The target was the crossover junction endodeoxyribonuclease RuvC from a candidate division WOR-3 bacterium, a member of the enzyme family that resolves Holliday junctions.

Target sequence: MLILGIDPGLRASGVAVIDHNYEIKFTETLYTETGSLSERLHILYEGISKILDDWNPDVVVIESTIYYRNVKTALTLGAVRGAFLLAVAQKGVEVAEISPTKVKLSLTGQGRAKKKQVAYMVKNLVKLDRELTEHEFDAVGVCIAYLRNLKNAIRLRR

Starting sequence of the 69-residue minibinder: NKEEEKEALRELIKILQKILEIIFKESEKLDKEAKKSGSEELKRRIKILIAIMSEIADIIWIIREYIAQ

Folding the sequences together gives this model.
Amino acid sequence: MLILGIDPGLRASGVAVIDHNYEIKFTETLYTETGSLSERLHILYEGISKILDDWNPDVVVIESTIYYRNVKTALTLGAVRGAFLLAVAQKGVEVAEISPTKVKLSLTGQGRAKKKQVAYMVKNLVKLDRELTEHEFDAVGVCIAYLRNLKNAIRLRR
Amino acid sequence: NKEEEKEALRELIKILQKILEIIFKESEKLDKEAKKSGSEELKRRIKILIAIMSEIADIIWIIREYIAQ
Repeated sequence: MLILGIDPGLRASGVAVIDHNYEIKFTETLYTETGSLSERLHILYEGISKILDDWNPDVVVIESTIYYRNVKTALTLGAVRGAFLLAVAQKGVEVAEISPTKVKLSLTGQGRAKKKQVAYMVKNLVKLDRELTEHEFDAVGVCIAYLRNLKNAIRLRR
Repeated sequence: NKEEEKEALRELIKILQKILEIIFKESEKLDKEAKKSGSEELKRRIKILIAIMSEIADIIWIIREYIAQ
């Protein structure tokens, strides 16, 4: 089972591919530093489409939108998420969403855990054999949280 | 009484989170010591603490989903 996790952002989006044993198969940061919004969304769409073709994951997990004070930021992230979701839909891959609070809860037992505590758990749950960007690291956290939630949902049903 | 059960479970979550905080601080302390000494014994103890924290976090998740039903 391969999980593709996305930490969305206009300037930089984190992508990670991990298996059900928490082995990291691939990471990348998709950068869009210049250009119009439409041009930058196109770059993100093409970038994720290539990764989907290369890895053919069983599910894409994307971090859900939290309420933002700045409406412009919220609309921009919505557009970014839209570009990613379109690419995933065109490949026919299953999509799951997870909130930042749920990511923290799954990793640490505390939905309001500090960044340091979340990072400590991720570092100790996977083998890091290279340096990851902050965005790639966050995408790994999204993957782990999804896998743990899936396992725990099965345990609750039993 | 279902509401009394839910309140008891919420108190259990608070207790489990306090335990997590204690274990996290101990794990950080051992991690610093392991980095200085290179001790394989300390690394094994850290792995055990990580596993315990993970199980407690899983229990908290399950309890919260049960309460939300």

The site comprised helical residues from target Lys102 to Leu125 and from Arg148 to Leu156, along with loop residues Gly109 and Gln110. The binder met it with helix 1 (including positions 17 to 31) and helix 2 (including 45 to 65). All mutations were in the binder, and all residues numbered above 100 belong to the target. Structures were predicted and each effect was derived by comparing the modelled interfaces, so nothing was measured. Each variant was built on and compared with the running best, initially the starting design.

D58R+E65D altered two acidic residues of helix 2. Asp58 had formed salt bridges with target Arg148 and Arg155 and a hydrogen bond with Asn152, while Glu65 had paired with Lys102. For this variant, the predicted strength of binding shrank greatly. The binder could not be placed reliably, plausibly because Arg58 brought positive charge to an already positive patch.

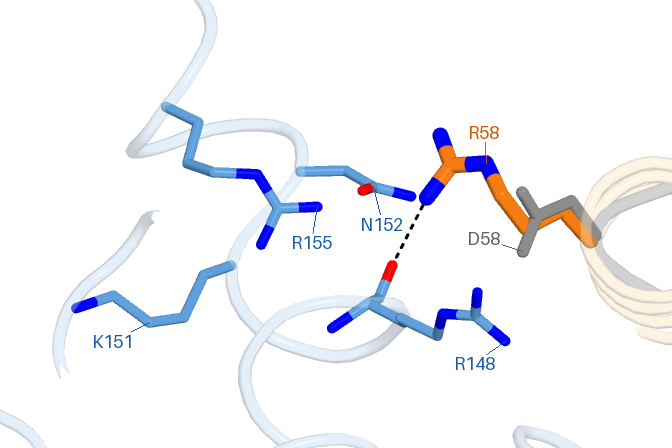
D58R is shown with target Arg148, Asn152 and Arg155, with the old side chain gray, the new one orange and target residues blue. Here and below, any dashes link polar atoms that lie close in one sampled model; the text follows the consensus of the predictions, so the two can differ.

In E55Q+I62L, the original Glu55 had paired with target Arg155, and Ile62 had rested against Asn152, Arg155 and Leu156. The mutations appeared to impair modelled binding. Gln55 only grazed Arg148, and Leu62 retained Asn152 and Leu156. Both positions had let go of Arg155, a likely source of the decline.

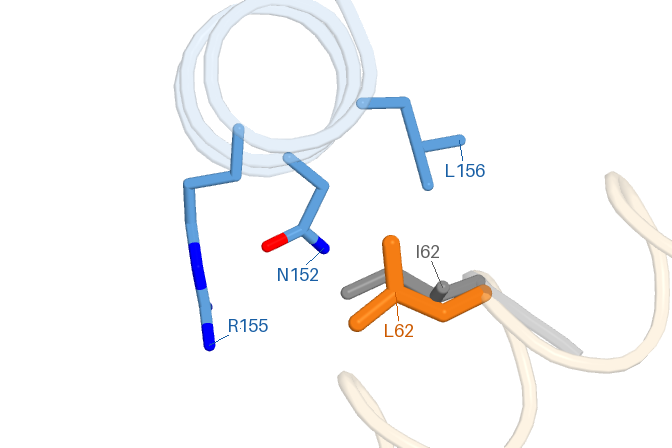
I62L is shown beside target Asn152, Arg155 and Leu156.

M53I+D58I replaced Met53, which lay against target Met121, and Asp58, the partner of Arg148, Arg155 and Asn152. Once both were in the sequence, predicted affinity was lower. Ile53 still reached Met121, but Ile58 made only faint contact, suggesting that the lost salt bridges mattered.

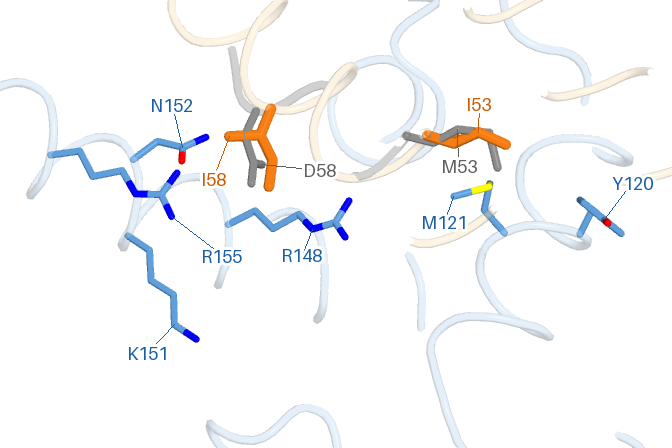
D58I and M53I are shown with target Met121, Arg148, Asn152 and Arg155.

F24Y+R45K changed Phe24, which sat against target Gln117 and Tyr120, and Arg45, which had no lasting contact. Our model estimated that the pair boosted binding, and it became the running best. Tyr24 kept the same partners and Lys45 stayed off the target. A hydroxyl may suit the ring's partly polar surroundings, but the contacts did not explain the gain.

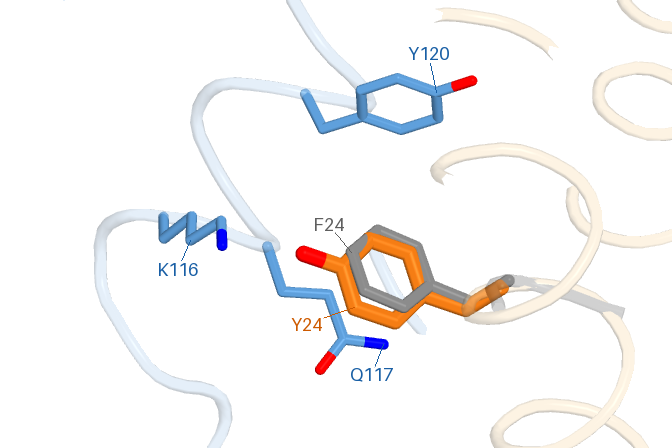
F24Y is shown next to target Lys116, Gln117 and Tyr120.

In E21Q+S54L, Glu21 had lacked a steady partner, and Ser54 had made a backbone hydrogen bond to target Arg148. For this variant, the predicted strength of binding grew, and both mutations joined the running best. Gln21 hydrogen-bonded to Gln117, Leu54 nestled against Met121, Leu125 and Arg148, and binder Leu20 gained contact with Thr108. Leucine probably covered a nonpolar patch beyond serine's reach, although either mutation could have contributed.

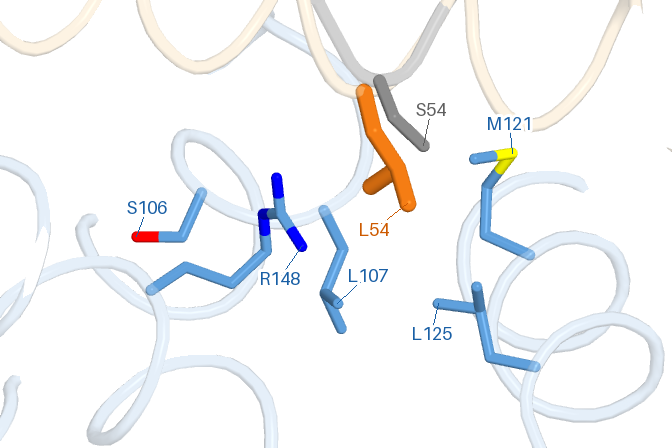
S54L is shown among target Met121, Leu125 and Arg148.

Q17T+W61K replaced Gln17, hydrogen-bonded to the backbone of target Gly109, and Trp61, which spanned Leu105, Asn149, Asn152 and Ala153 and hydrogen-bonded to Asn149. The pair appeared to impair modelled binding severely. Thr17 touched Gln110 instead, and Lys61 kept only a hydrogen bond to Asn149. A slender lysine presumably could not replace the broad indole ring, and the lost loop bond may have added to the cost.

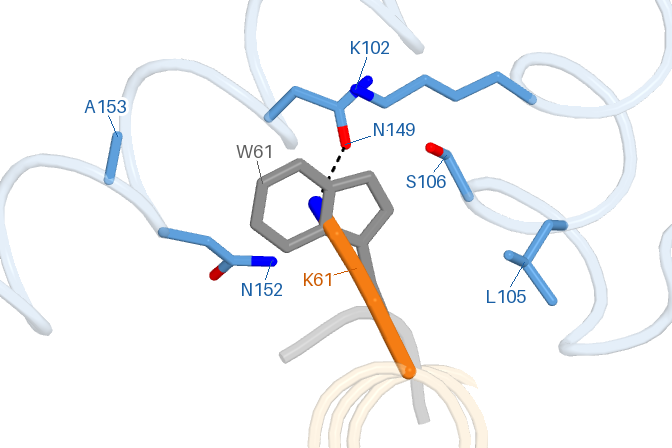
W61K is shown with target Leu105, Asn149, Asn152 and Ala153.

D58Q+E65Q exchanged two acids for amides. In the running best, Asp58 bridged target Arg148 and Lys151 and hydrogen-bonded to Asn152, while Glu65 paired with Lys102. With both glutamines in place, predicted affinity was much lower. Gln58 contacted Asn152 and hydrogen-bonded to Arg155, Gln65 lay against Leu156, and binder Trp61 lost packing against Asn149 and Ala153. Neutral contacts seemed poor substitutes for salt bridges on this basic surface.

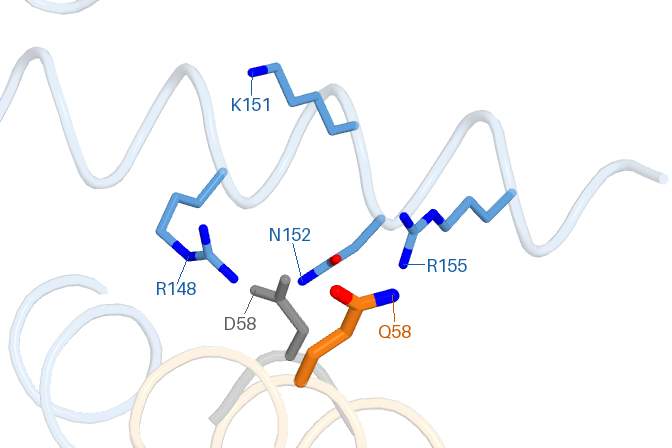
D58Q is shown facing target Arg148, Lys151, Asn152 and Arg155.

In I46F+I62M, Ile46 had only brushed target Tyr120 and Asn124, and Ile62 had contacted Asn152, Arg155 and Leu156. Our model estimated that the mutations diminished binding. Phe46 engaged its neighbors more fully and Met62 kept the same partners, but binder Glu28 lost its salt bridge to Lys116 and Ser27 its packing against Tyr120. The larger ring may have disturbed helix 1.

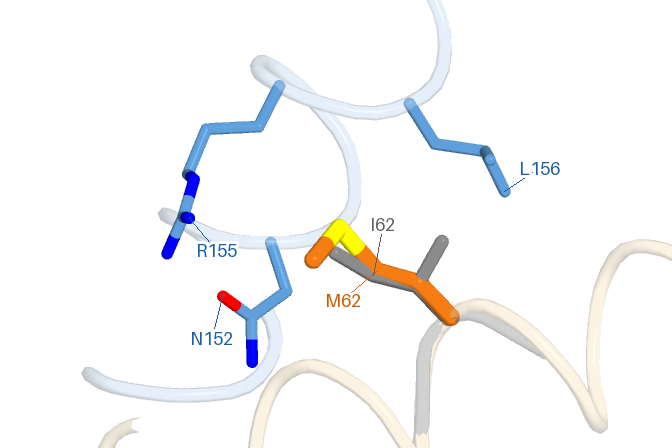
I62M is shown against target Asn152, Arg155 and Leu156.

E28H+I60K changed Glu28, paired with target Lys116, and Ile60, which rested on Gly109. For this variant, the predicted strength of binding fell sharply. His28 leaned on Tyr120, and Lys60 hydrogen-bonded to the Gly109 backbone, while binder Gln17 and Gln21 lost their hydrogen bonds. Lysine may have displaced Gln17 from the loop, compounding the loss of the salt bridge.

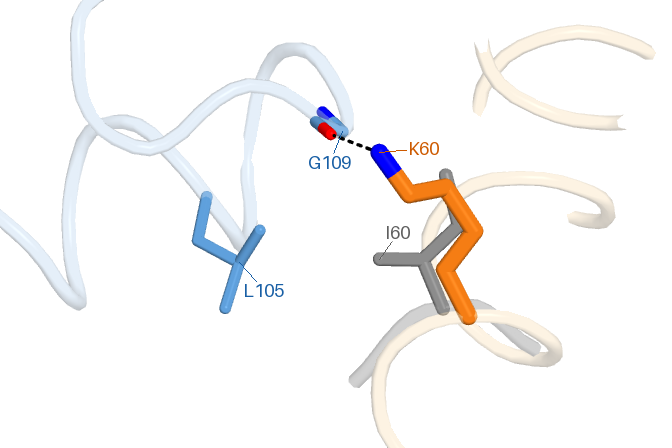
I60K is shown near target Leu105 and Gly109.

Y24F+L54S restored two starting residues. Tyr24 had lain against target Gln117 and Tyr120, and Leu54 against Met121, Leu125 and Arg148. The reversion appeared to impair modelled binding. Phe24 preserved the ring contacts, whereas Ser54 offered only a backbone hydrogen bond to Arg148. This was consistent with a benefit from leucine's packing but did not isolate it.

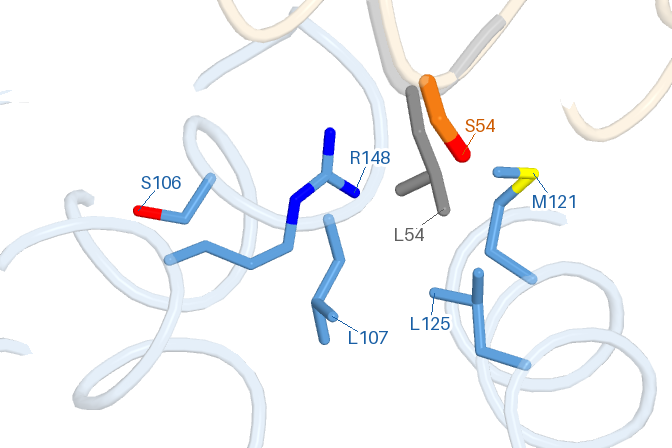
L54S is shown with target Met121, Leu125 and Arg148.

In E28N+D58E, Glu28 had paired with target Lys116, and Asp58 had engaged Arg148, Lys151 and Asn152. Once these mutations were present, predicted affinity was far lower. Asn28 scarcely reached Tyr120. Glu58 bridged Arg148 and Arg155, but binder Trp61 and Ile62 lost some packing. The longer acid may have unsettled its neighbors despite retaining the charge, and the missing Lys116 bridge could also have contributed.

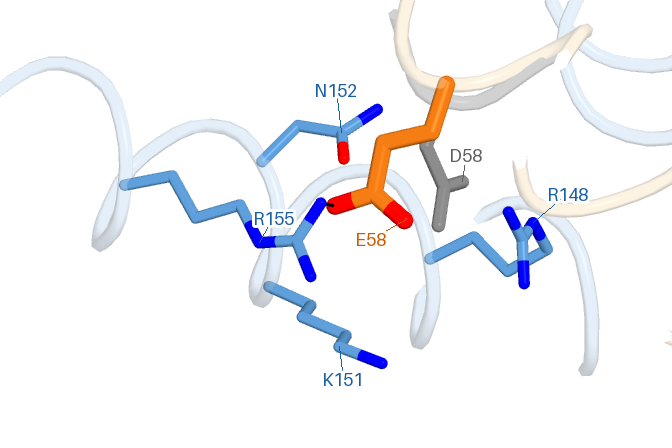
D58E is shown beside target Arg148, Lys151, Asn152 and Arg155.

Y24L+A57Y replaced the ring lying on target Gln117 and Tyr120, along with Ala57, which lightly touched Leu105, Ser106, Thr108 and Gly109. Our model estimated that the pair greatly diminished binding. No dependable bound arrangement emerged, so crowding by Tyr57 and removal of the ring at position 24 remained possible causes only.

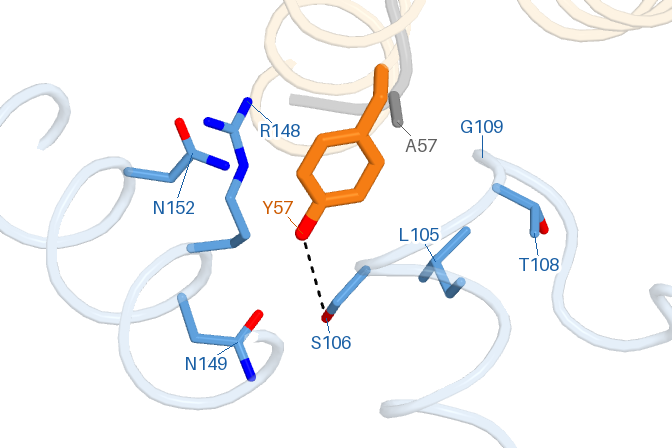
A57Y is shown with target Leu105, Ser106, Thr108 and Gly109.

L54E+I60V altered Leu54, seated on target Met121, Leu125 and Arg148, and Ile60, next to Gly109. For this variant, the predicted strength of binding shrank. Glu54 gained a salt bridge to Arg148 and kept Leu125 but lost Met121, while Val60 merely skimmed Leu105 and Gly109. The new charge pair apparently did not repay the reduced nonpolar contact.

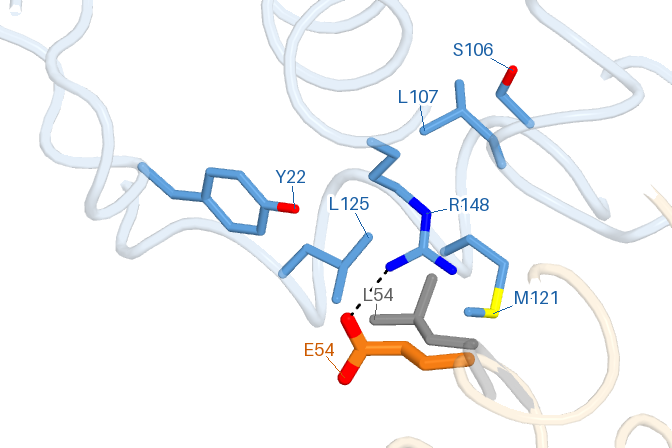
L54E is shown among target Met121, Leu125 and Arg148.

In Y24T+I50V, Tyr24 had contacted target Gln117 and Tyr120, and Ile50 had fitted against Tyr120, Met121, Asn124 and Leu125. The mutations appeared to impair modelled binding greatly. Thr24 had no stable partner, Val50 lost Tyr120, and binder Gln21 and Glu28 lost their polar links. Shrinking both side chains probably loosened the interface around Tyr120.

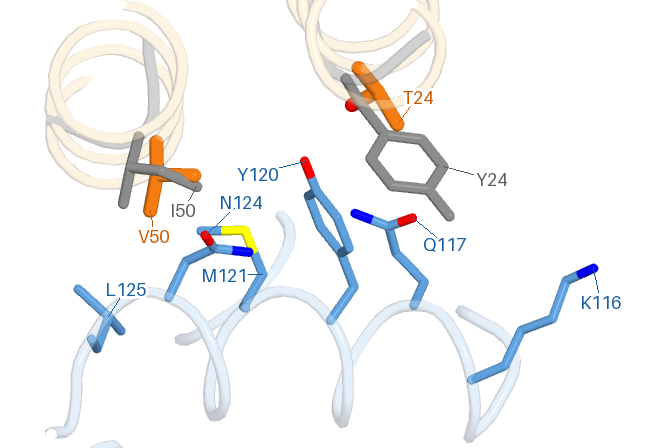
I50V and Y24T are shown with target Gln117, Tyr120, Met121, Asn124 and Leu125.

L54S+I60H changed the leucine facing target Met121, Leu125 and Arg148 and the isoleucine facing Gly109. With both in the sequence, predicted affinity was much lower. Ser54 made only its backbone hydrogen bond to Arg148. His60 touched Leu105 and bonded to the Gly109 backbone, while binder Gln17 and Gln21 lost their hydrogen bonds. As with Lys60, a donor here may have competed with Gln17.

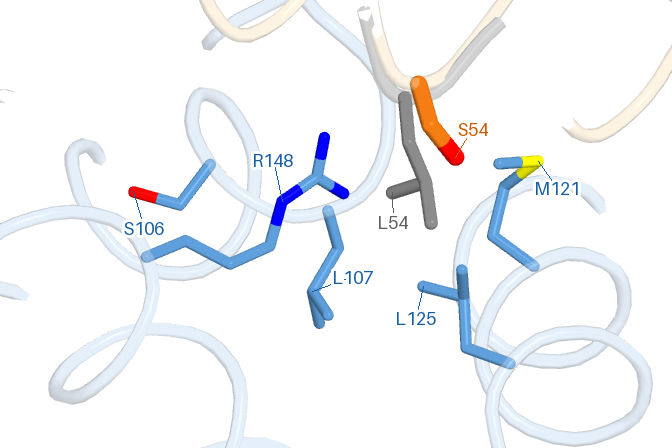
L54S is shown near target Leu107, Met121, Leu125 and Arg148.

A57Y+I62S replaced Ala57, close to target Leu105, Ser106, Thr108 and Gly109, and Ile62, which met Asn152, Arg155 and Leu156. Our model estimated that this sharply diminished binding. Tyr57 pressed against Leu107, Thr108, Gly109 and Met121, but Ser62 hardly reached Leu156, and binder Ile60 and Glu65 lost their contacts with Gly109 and Lys102. Tyrosine may have wedged part of helix 2 away as serine gave up packing.

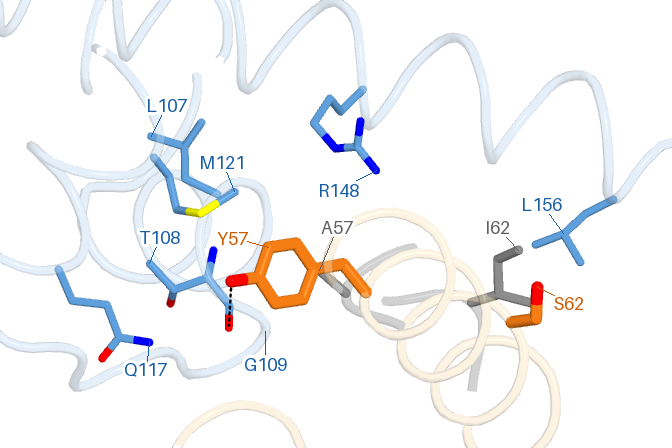
A57Y and I62S are shown with target Leu107, Thr108, Gly109, Met121 and Leu156.

In Y24F+A57P, Tyr24 had rested on target Gln117 and Tyr120, and Ala57 had made light contact around Thr108. For this variant, the predicted strength of binding dropped steeply. Phe24 added Lys116, and Pro57 met Leu107, Thr108, Gly109 and Met121, but binder Ser27 lost its hydrogen bonds to Tyr120. Proline, which lacks a backbone amide hydrogen, may have distorted helix 2.

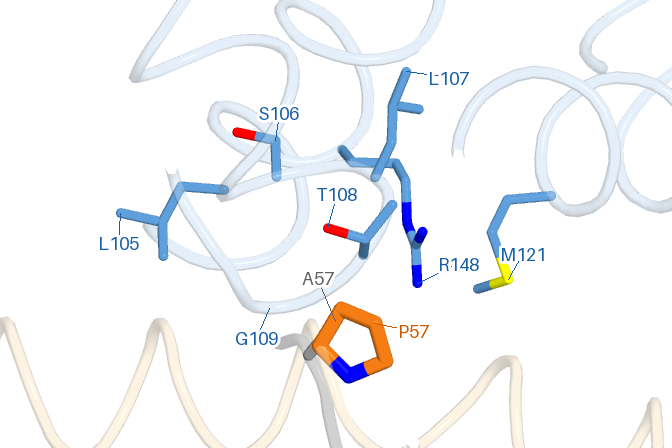
A57P is shown beside target Leu107, Thr108, Gly109 and Met121.

A57H+D58L changed Ala57, which grazed the target around Thr108, and Asp58, which held Arg148, Lys151 and Asn152. The pair appeared to impair modelled binding severely. His57 contacted Thr108 and Gly109 and hydrogen-bonded to the Thr108 backbone, while Leu58 retained only Asn152. Binder Ile50 lost Tyr120 and Leu54 lost Met121, suggesting that added bulk shifted the helix as the salt bridges disappeared.

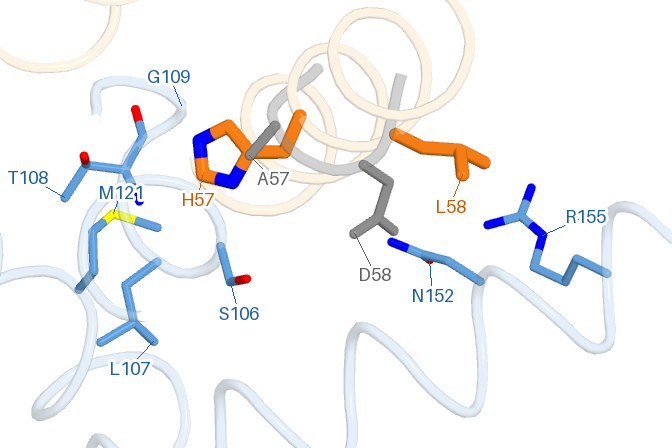
A57H and D58L are shown with target Thr108, Gly109, Met121 and Asn152.

D31Q+L54Y replaced Asp31, which touched target Tyr120, and Leu54, which lay on Met121, Leu125 and Arg148. Once both were introduced, predicted affinity was far lower. The binder's placement was too uncertain to assign contacts, though tyrosine may have been too large for the space that leucine occupied.

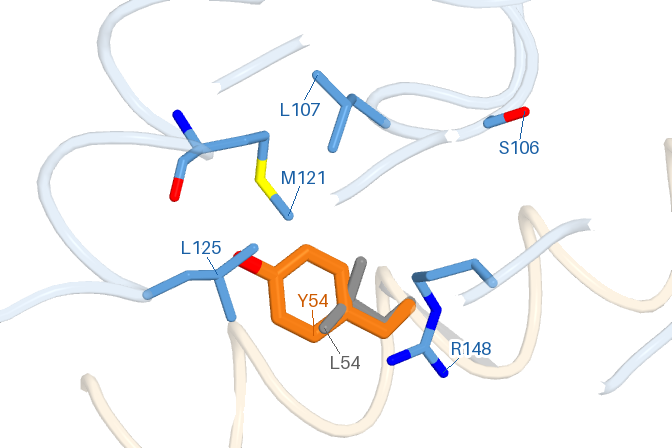
L54Y is shown laid onto the earlier design's pose, with target Met121, Leu125 and Arg148.

The best design overall carried E21Q+F24Y+R45K+S54L. Its interface was modelled with confidence, and it was predicted to bind far better than the starting design.

Final sequence: NKEEEKEALRELIKILQKILQIIYKESEKLDKEAKKSGSEELKRKIKILIAIMLEIADIIWIIREYIAQ

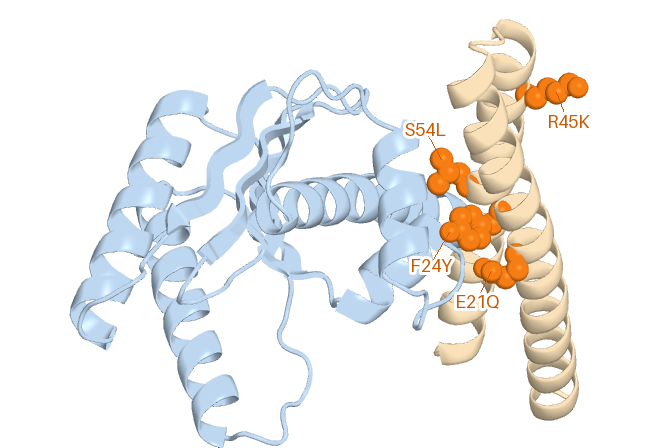
The whole final complex is shown with the target pale blue, the binder pale orange and side chains that differ from the start as orange spheres.

Because mutations came in pairs, the preferences of single positions remained inferences. The predictions favored close packing around target Tyr120, Met121 and Leu125, supplied by an aromatic ring at binder position 24 (tyrosine in the best design), Ile50, Met53 and a medium-sized nonpolar residue, leucine, at 54. Further along helix 2, they favored the broad ring of Trp61 over Leu105, Asn149, Asn152 and Ala153, with Ile62 beside it. The target's positive charges were best matched by a short acid, Asp58, at Arg148 and Lys151, by Glu28 at Lys116 and by Glu65 at Lys102. Binder Gln17, Gln21 and Ser27 added hydrogen bonds to Gly109, Gln117 and Tyr120, respectively, while the small Ala57 and nonpolar Ile60 suited the close approach to the target loop. The predictions favored avoiding bulky residues or proline at 57, hydrogen-bond donors at 60, polar or oversized residues at 54, removal of the rings at 24 and 61, and replacement of the acids at 28, 58 and 65.